# Nanobody recognition of UPF0297 protein JR334_04870

Target, UPF0297 protein JR334_04870: MPEEFESTMQFSSEELQEEKVREVIKQVFEALEEKGYSPANQLVGYLLSGDPAYITSYNNARTIISTLERDEIVKVLLNSYLRTKTASE

Starting nanobody, numbered sequentially along the chain: QVQLVETGGGLVQPGGSLRLSCTASGFTVIDYDMNWVRQAPGKGLEWLSSIWKNSDITTYADSVKGRFTISRDNAKNTLYLQMNSLQPDDTAVYFCARLRSFSNPNGKMYWGQGTQVTVSS

The two are predicted to dock like this:
């Protein structure tokens, strides 16, 4: 591949991984909400403890979130919040 | 040496179907999360779907849910994307990719040269 295209793909890899992680978080949130949990409380419990029991097995949510590193999840959540806080004017 | 080769693109009418293939060499596809991404003319890269390592668990972007199906054939070391109900907006170059995790900055991203899909009446 041309060097310029290869450099573009490296930048885009981080954005693509972020899209993938956001979709996982969304699916887990929806599964928790559908089962009647507070998704924020359950996700915080999981992220702080590493205990997958915080996440429902419904719709494969427990398995899906376990495929990601917890620090990767936290980073995506922080970036989403920090990027939008000034834009929410 | 890691290599990914996409095939199966072509010209198709709206509502039509195509099946893309991605043959991997230099690594075993079941050992990694594998992904399909696309780039429409004049646009950036869009993540479409993943199949998770050591499992049959799949995820999809909202734009392709219900129309596209990712799968893997471990014996052939090959990734597939079945695309149904194609529309002109699906026109793009399609790539398979091994993406880099945020938590592993030493990891490398790999993708193929892509295969063109054109949906036109």
């Amino acid at each position: 591949m041309p060097e310029e295209f290869e450099s573009t793909m490296q930048f885009s890899s981080e954005e693509l991984q972020e899209e993938k992680v956001r979709e996982v978080i969304k699916q887990v949130f929806e599964a928790l909400e559908e089962k009647g949990y507070s998704p924020a409380n359950q996700l915080v419990g999981y992220l702080l403890s590493g205990d997958p029991a915080y996440i429902t097995s419904y719709n494969n949510a427990r398995t899906i979130i376990s495929t990601l590193e917890r620090d990767e999840i936290v980073k995506v959540l922080l970036n989403s919040y920090l990027r939008t806080k000034t834009a929410s004017e | 040496q890691v290599q990914l080769v996409e095939t199966g693109g072509g010209l198709v009418q709206p509502g039509g179907s195509l099946r893309l293939s991605c043959t991997a060499s230099g690594f075993t596809v079941i050992d990694y999360d594998m992904n399909w991404v696309r780039q429409a003319p004049g646009k950036g890269l869009e993540w479409l779907s993943s199949i998770w390592k050591n499992s049959d668990i799949t995820t999809y972007a909202d734009s392709v849910k219900g129309r596209f199906t990712i799968s893997r054939d471990n014996a052939k070391n090959t990734l597939y994307l079945q695309m149904n109900s194609l529309q002109p907006d699906d026109t793009a170059v399609y790539f398979c990719a091994r993406l880099r995790s945020f938590s592993n900055p030493n990891g490398k991203m790999y993708w193929g040269q892509g295969t063109q899909v054109t949906v036109s009446s």

Every structure and outcome described here is a computational prediction, and none has been measured experimentally.

## 1. D33Y

With D33Y in CDR1, predicted binding is much weaker than for the starting design, which serves as the baseline. The binder's Asp33 forms a salt bridge with target Lys20. Tyrosine removes the negative charge and puts a large ring in its place, and either change could account for the loss. The variant has no reliably modelled binding mode, so the contacts of the new side chain are unknown.

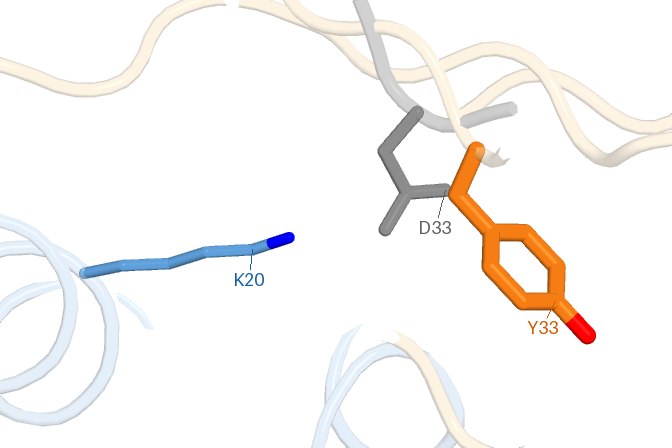
D33Y beside target Lys20, with the old side chain in gray, the new one in orange and the target in blue. Dashes in these pictures mark polar contacts in a single prediction; some don't hold up in repeat predictions, and the text doesn't count them.

## 2. T59Q+M109Q

The pair T59Q+M109Q is predicted to be damaging. In the baseline, Thr59 of CDR2 only grazes target Gln27, while Met109 of CDR3 lies against target Met9, Gln10 and Ser13. Glutamine lengthens the first side chain and makes the second more polar, which might cause crowding or weaken nonpolar packing. The modelled complex is too uncertain to tell, and the cost cannot be assigned to either mutation.

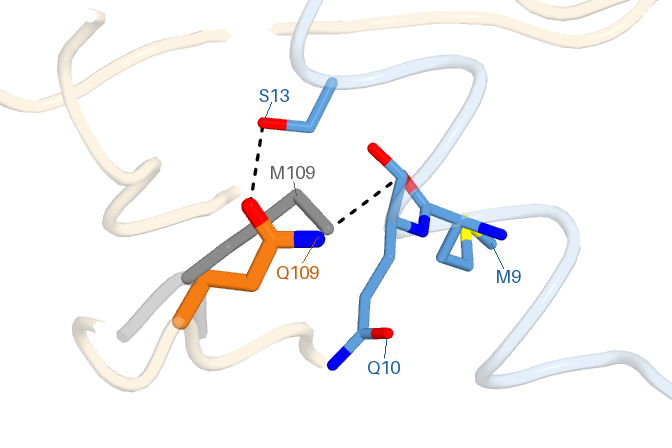
M109Q with target Met9, Gln10 and Ser13.

## 3. D33I

D33I makes predicted binding far weaker. Isoleucine is much smaller than tyrosine, but it too cannot form a salt bridge with target Lys20, and again no dependable arrangement of the two proteins emerges. A similar result from such different shapes suggests that the missing carboxylate matters more than added bulk.

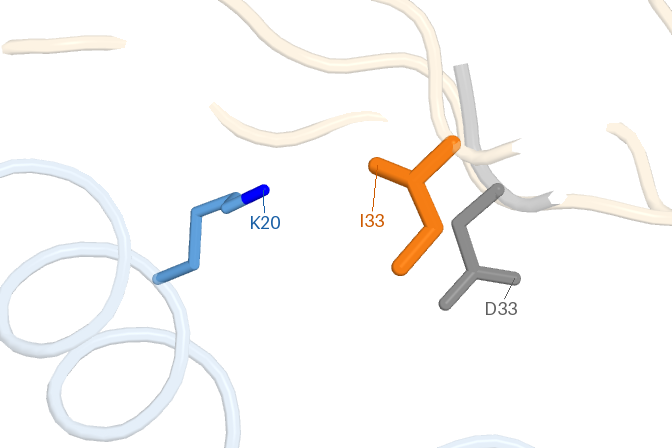
D33I next to target Lys20.

## 4. R100Y

The CDR3 mutation R100Y is predicted to be tolerated, and the baseline stays as it is. Arg100 makes a hydrogen bond to target Gln10, a salt bridge with Glu14 and a backbone hydrogen bond to Ser13. Tyrosine retains the backbone bond and exchanges the other interactions for packing against Ser13 and Glu14.

Elsewhere, binder Phe102 gains a backbone hydrogen bond to target Lys75, binder Ser103 bonds to target Asp71, and binder Trp111 meets target Ser13. The salt bridge at position 100 appears dispensable, perhaps because these contacts compensate.

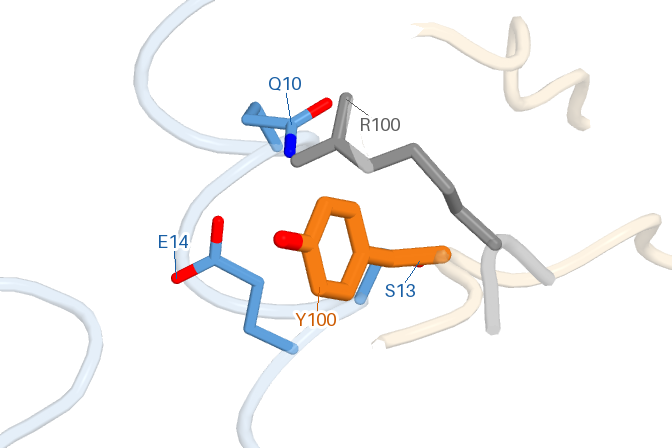
R100Y with target Gln10, Ser13 and Glu14.

## 5. M109S

M109S leaves predicted binding essentially unchanged and is not carried forward. Where methionine rests on target Met9, Gln10 and Ser13, serine makes a backbone hydrogen bond to Gln10 and a hydrogen bond to Ser13. Binder Ser103 and Trp111 also gain contacts, while Trp47 loses its packing on target Glu19 and Arg100 its backbone bond to Ser13. This part of the target offers both nonpolar surface and polar groups, which may let hydrogen bonding stand in for packing.

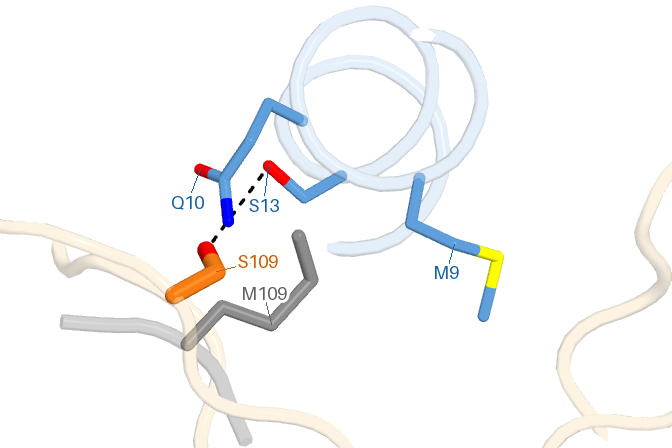
M109S beside target Met9, Gln10 and Ser13.

## 6. D33G+S50A

Predicted binding is much weaker for D33G+S50A. Both original residues engage target Lys20, Asp33 through its charge and Ser50 of CDR2 through close packing. The mutations remove a carboxylate and a hydroxyl from around the lysine, and the binder can no longer be placed with confidence. Loss of the salt bridge would fit the other Asp33 variants, although a contribution from S50A cannot be excluded.

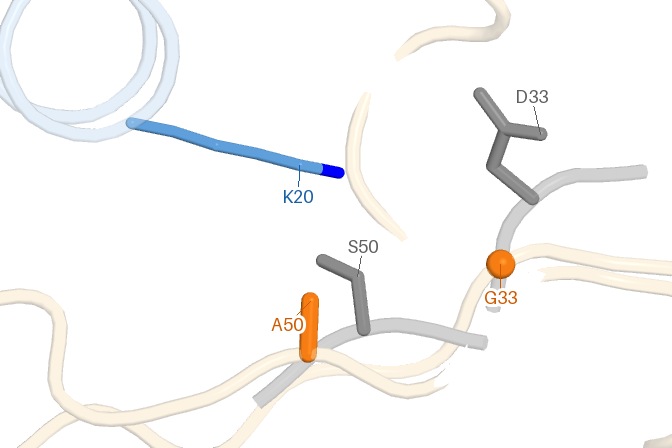
D33G and S50A around target Lys20.

## 7. S103D

S103D, in CDR3, is predicted to be severely damaging. Ser103 sits at the edge of contact with target Glu69, Asp71 and Glu72. A neutral hydroxyl can lie comfortably near such an acidic cluster, whereas aspartate brings another negative charge to it. Repulsion is the likely cause, though this is inferred from the baseline because the variant yields no trustworthy complex.

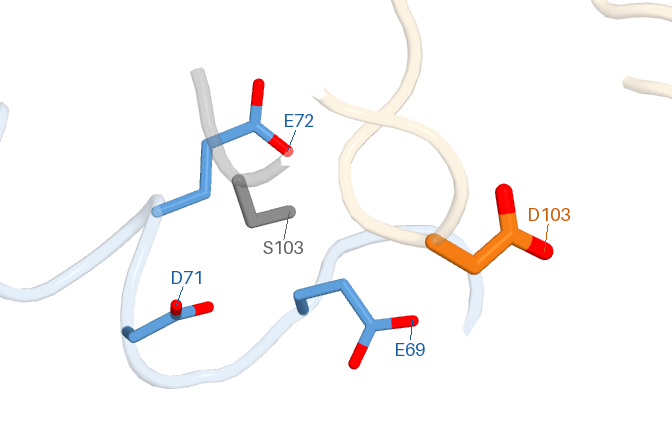
S103D superimposed on the earlier design's pose, with target Glu69, Asp71 and Glu72.

## 8. W52L+S101V

Combining W52L+S101V weakens predicted binding. Trp52 of CDR2 spreads across target Lys20, Val24, Thr67 and Leu68, and Ser101 of CDR3 lightly brushes target Gln17 and Glu72. Leucine offers less surface than the indole ring, while valine puts a branched nonpolar group near polar residues. Either could be unfavorable, and the variant's geometry is too uncertain to distinguish them.

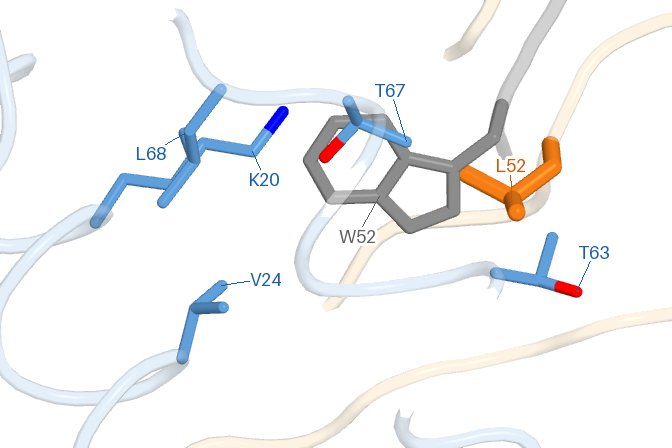
W52L with target Lys20, Val24, Thr63, Thr67 and Leu68.

## 9. F102L

With F102L in CDR3, predicted binding is stronger, and this variant becomes the baseline. Phe102 contacts two target helices, at Glu14, Gln17 and Glu18 on one and Glu72, Lys75 and Val76 on the other. Leucine gives up the packing against Lys75 and Val76 but keeps the rest, including a backbone hydrogen bond to Glu72. It adds a backbone bond to Lys75, and neighboring binder Ser103 now bonds to target Asp71.

The smaller side chain may let the loop settle more favorably against the helices. Similar hydrogen bonds appear with R100Y without any predicted benefit, however, so they are unlikely to be the whole explanation.

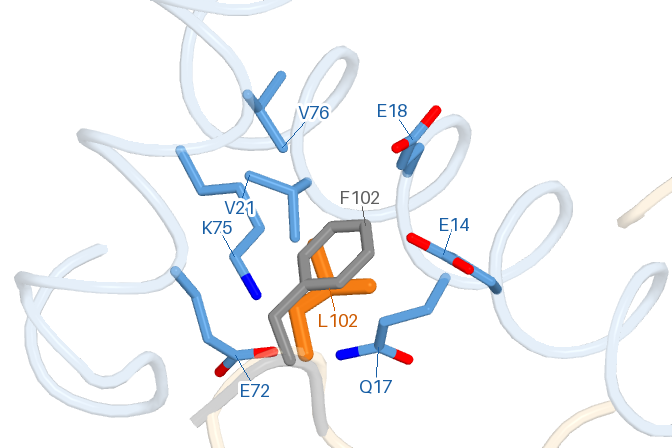
F102L among target Glu14, Gln17, Glu18, Val21, Glu72, Lys75 and Val76.

## 10. D33F+L102F

Against the new baseline, D33F+L102F is predicted to be highly damaging. L102F undoes the preceding gain, and D33F replaces the charged partner of target Lys20 with a nonpolar ring. No convincing binding mode remains. Since the starting design docks with Phe102 in place, the additional disruption points to position 33.

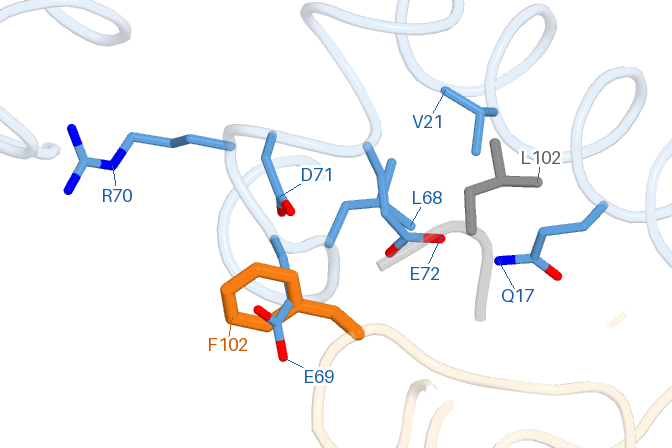
L102F overlaid on the earlier design's pose, with target Gln17, Val21 and Leu68 through Glu72.

## 11. S103T+M109S

S103T+M109S has little effect on predicted binding, and neither mutation is kept. Thr103 preserves the hydrogen bond to target Asp71 and adds packing against Asp71, Glu72 and Lys75. Ser109 again trades methionine's packing for hydrogen bonds to target Gln10 and Ser13. Binder Trp111 gains contacts with target Ser13 and Leu16, but binder Trp47 and Arg100 lose backbone hydrogen bonds. The contrast with S103D suggests that the acidic patch accepts a little extra volume more readily than a negative charge.

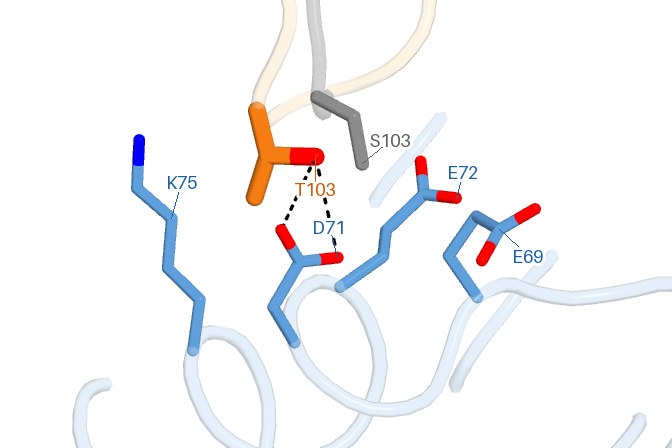
S103T beside target Glu69, Asp71, Glu72 and Lys75.

## 12. M109F

M109F is predicted to be tolerated, without displacing the baseline. Phenylalanine covers target Met9 and Ser13, as methionine does here, and also reaches Gln10. In CDR2, Thr59 gains contact with target Glu23 while Ile57 loses contact with target Thr63. Position 109 thus accommodates both a small hydroxyl and an aromatic ring, which argues against a tightly shaped pocket.

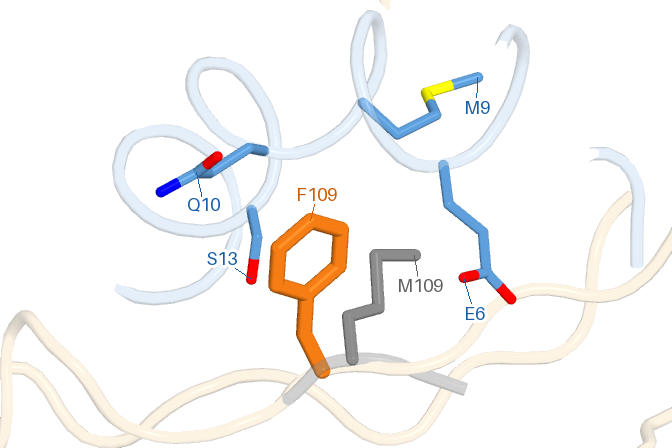
M109F with target Glu6, Met9, Gln10 and Ser13.

## 13. W52K+M109L

The pair W52K+M109L is predicted to be advantageous, and both mutations join F102L in the baseline. Lys52 replaces tryptophan's broad contact with a focused one, lying against target Thr67 and donating a hydrogen bond to its backbone. Leu109 rests on target Met9, Gln10 and Ser13, much like methionine. Binder Thr59 now packs against target Val24 and Ile64, although binder Lys65 loses its salt bridge with target Glu23 and binder Glu46 approaches the like charge of target Glu19.

The new hydrogen bond and the repacking of CDR2 may outweigh those electrostatic costs. Neither mutation is tested alone, so the gain belongs to the pair.

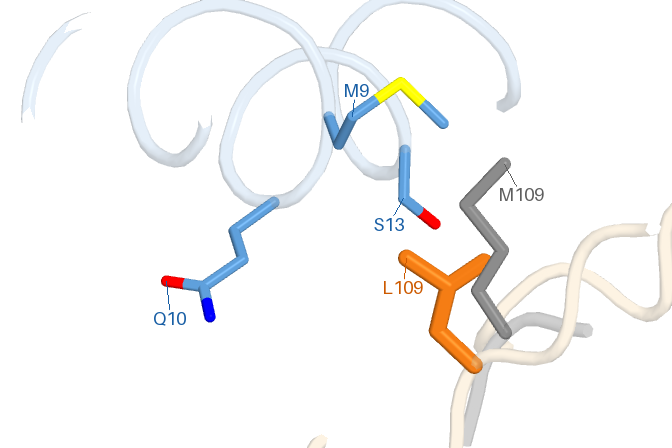
M109L against target Met9, Gln10 and Ser13.

## 14. S50G+L109D

Predicted binding is stronger for S50G+L109D, which becomes the baseline. Before the change, Ser50 both touches and hydrogen bonds to target Lys20, whereas glycine makes no persistent target contact. Asp109 exchanges leucine's packing for a hydrogen bond to target Ser13, whose hydroxyl is a suitable donor for a carboxylate.

Nearby, binder Thr59 gains contact with target Thr67. In CDR3, Leu99 shifts its packing from target Ser13 to Gln17, and Arg100 forms a backbone hydrogen bond to the same glutamine. The benefit may come from these adjustments around the mutated sites, but the share of each mutation is unresolved.

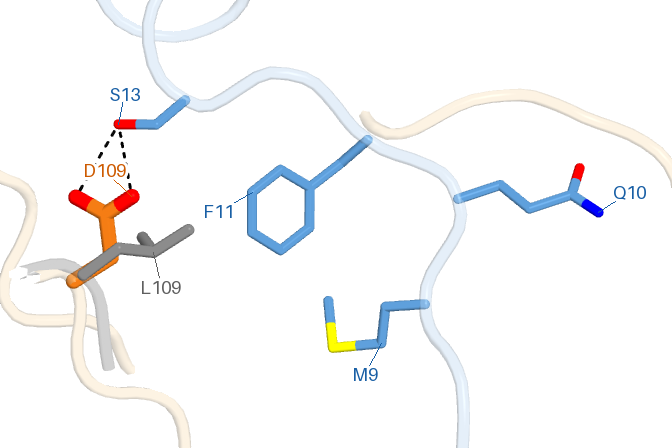
L109D with target Met9, Gln10, Phe11 and Ser13.

## 15. K52Y+R100K

K52Y+R100K makes predicted binding far weaker. Tyr52 lies against target Lys20, Thr67 and Leu68 but lacks lysine's hydrogen bond to the Thr67 backbone. Lys100 keeps both the positive charge and the backbone bond to target Gln17. The binder shifts on the target, so that Trp47 loses its backbone bond to target Glu19 and Thr59 leaves target Val24 and Ile64.

A ring at position 52 may hinder the close approach of Thr59, which also lacks those contacts in the earlier Trp52 baseline. That remains an inference, because R100K is present too.

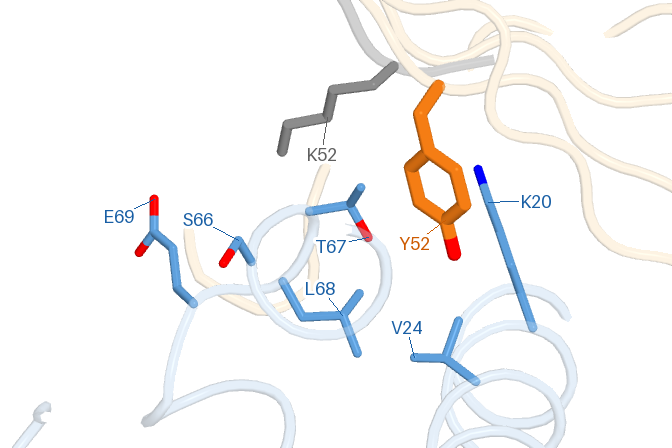
K52Y among target Lys20, Val24 and Ser66 through Glu69.

## 16. I57V+D109S

With I57V+D109S, predicted binding stays about level, and the baseline is retained. The shorter Val57 in CDR2 still reaches target Thr63 and Thr67. Ser109 maintains the hydrogen bond to target Ser13 and adds a backbone bond to Gln10. Binder Leu99 and Arg100 give up their contacts with target Gln17, the former now touching Ser13 and the latter pairing with Glu14. These exchanges seem to balance, suggesting that position 109 does not require a negative charge.

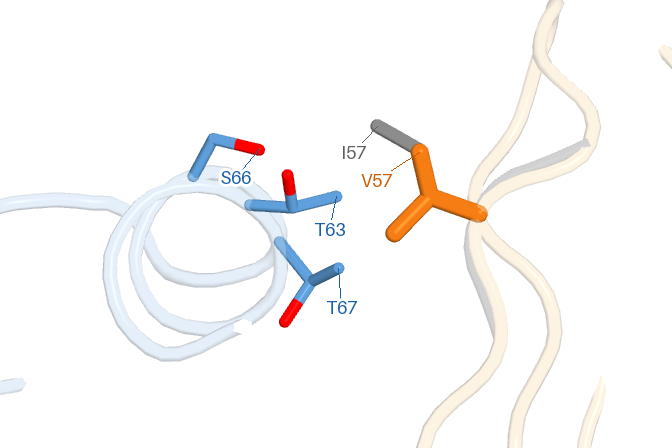
I57V beside target Thr63, Ser66 and Thr67.

## The best design and what the target favors

The best design is variant 14, which carries S50G+W52K+F102L+M109D relative to the start. Its predicted binding is much stronger than that of the starting nanobody, and its interface is modelled with confidence.

Final sequence: QVQLVETGGGLVQPGGSLRLSCTASGFTVIDYDMNWVRQAPGKGLEWLSGIKKNSDITTYADSVKGRFTISRDNAKNTLYLQMNSLQPDDTAVYFCARLRSLSNPNGKDYWGQGTQVTVSS

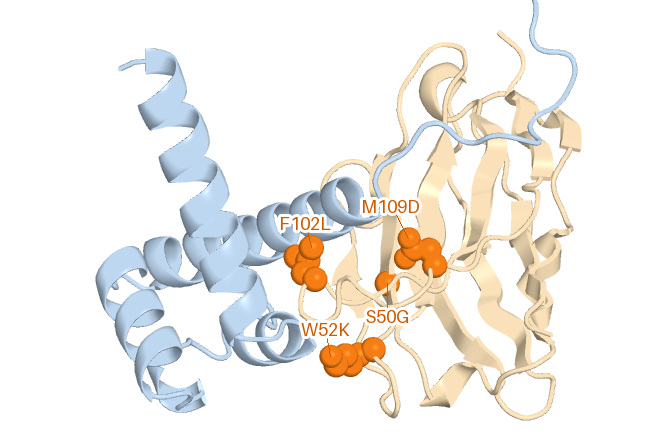
The whole final complex, with the target in pale blue, the binder in pale orange and the side chains that differ from the start as orange spheres.

The predictions favor keeping aspartate at binder position 33. It pairs with target Lys20 in the starting design, and every variant that replaces it fares far worse, although that salt bridge is not among the final design's modelled contacts.

The framework supplies a nonpolar surface that these variants leave untested: Val37, Leu45 and Trp111 gather around target Leu16, and Trp47 lies along Glu19, Lys20 and Glu23. Binder Asp62 adds a salt bridge with target Lys26. In CDR2, the favored combination has glycine at 50, a lysine at 52 that bonds to the target Thr67 backbone, and branched side chains at 57 and 59 that together cover target Val24, Thr63, Ile64 and Thr67. The support for Gly50 and Lys52 comes only from paired mutations.

In CDR3, the predictions prefer leucine to phenylalanine at 102, and a neutral hydroxyl at 103 facing target Asp71. Position 100 accepts tyrosine as well as arginine, and position 109 accepts either nonpolar packing or a hydrogen bond to target Ser13. The clearest things to avoid are removing Asp33, placing a negative charge at 103 beside the target's acidic cluster, and combining Tyr52 with Lys100.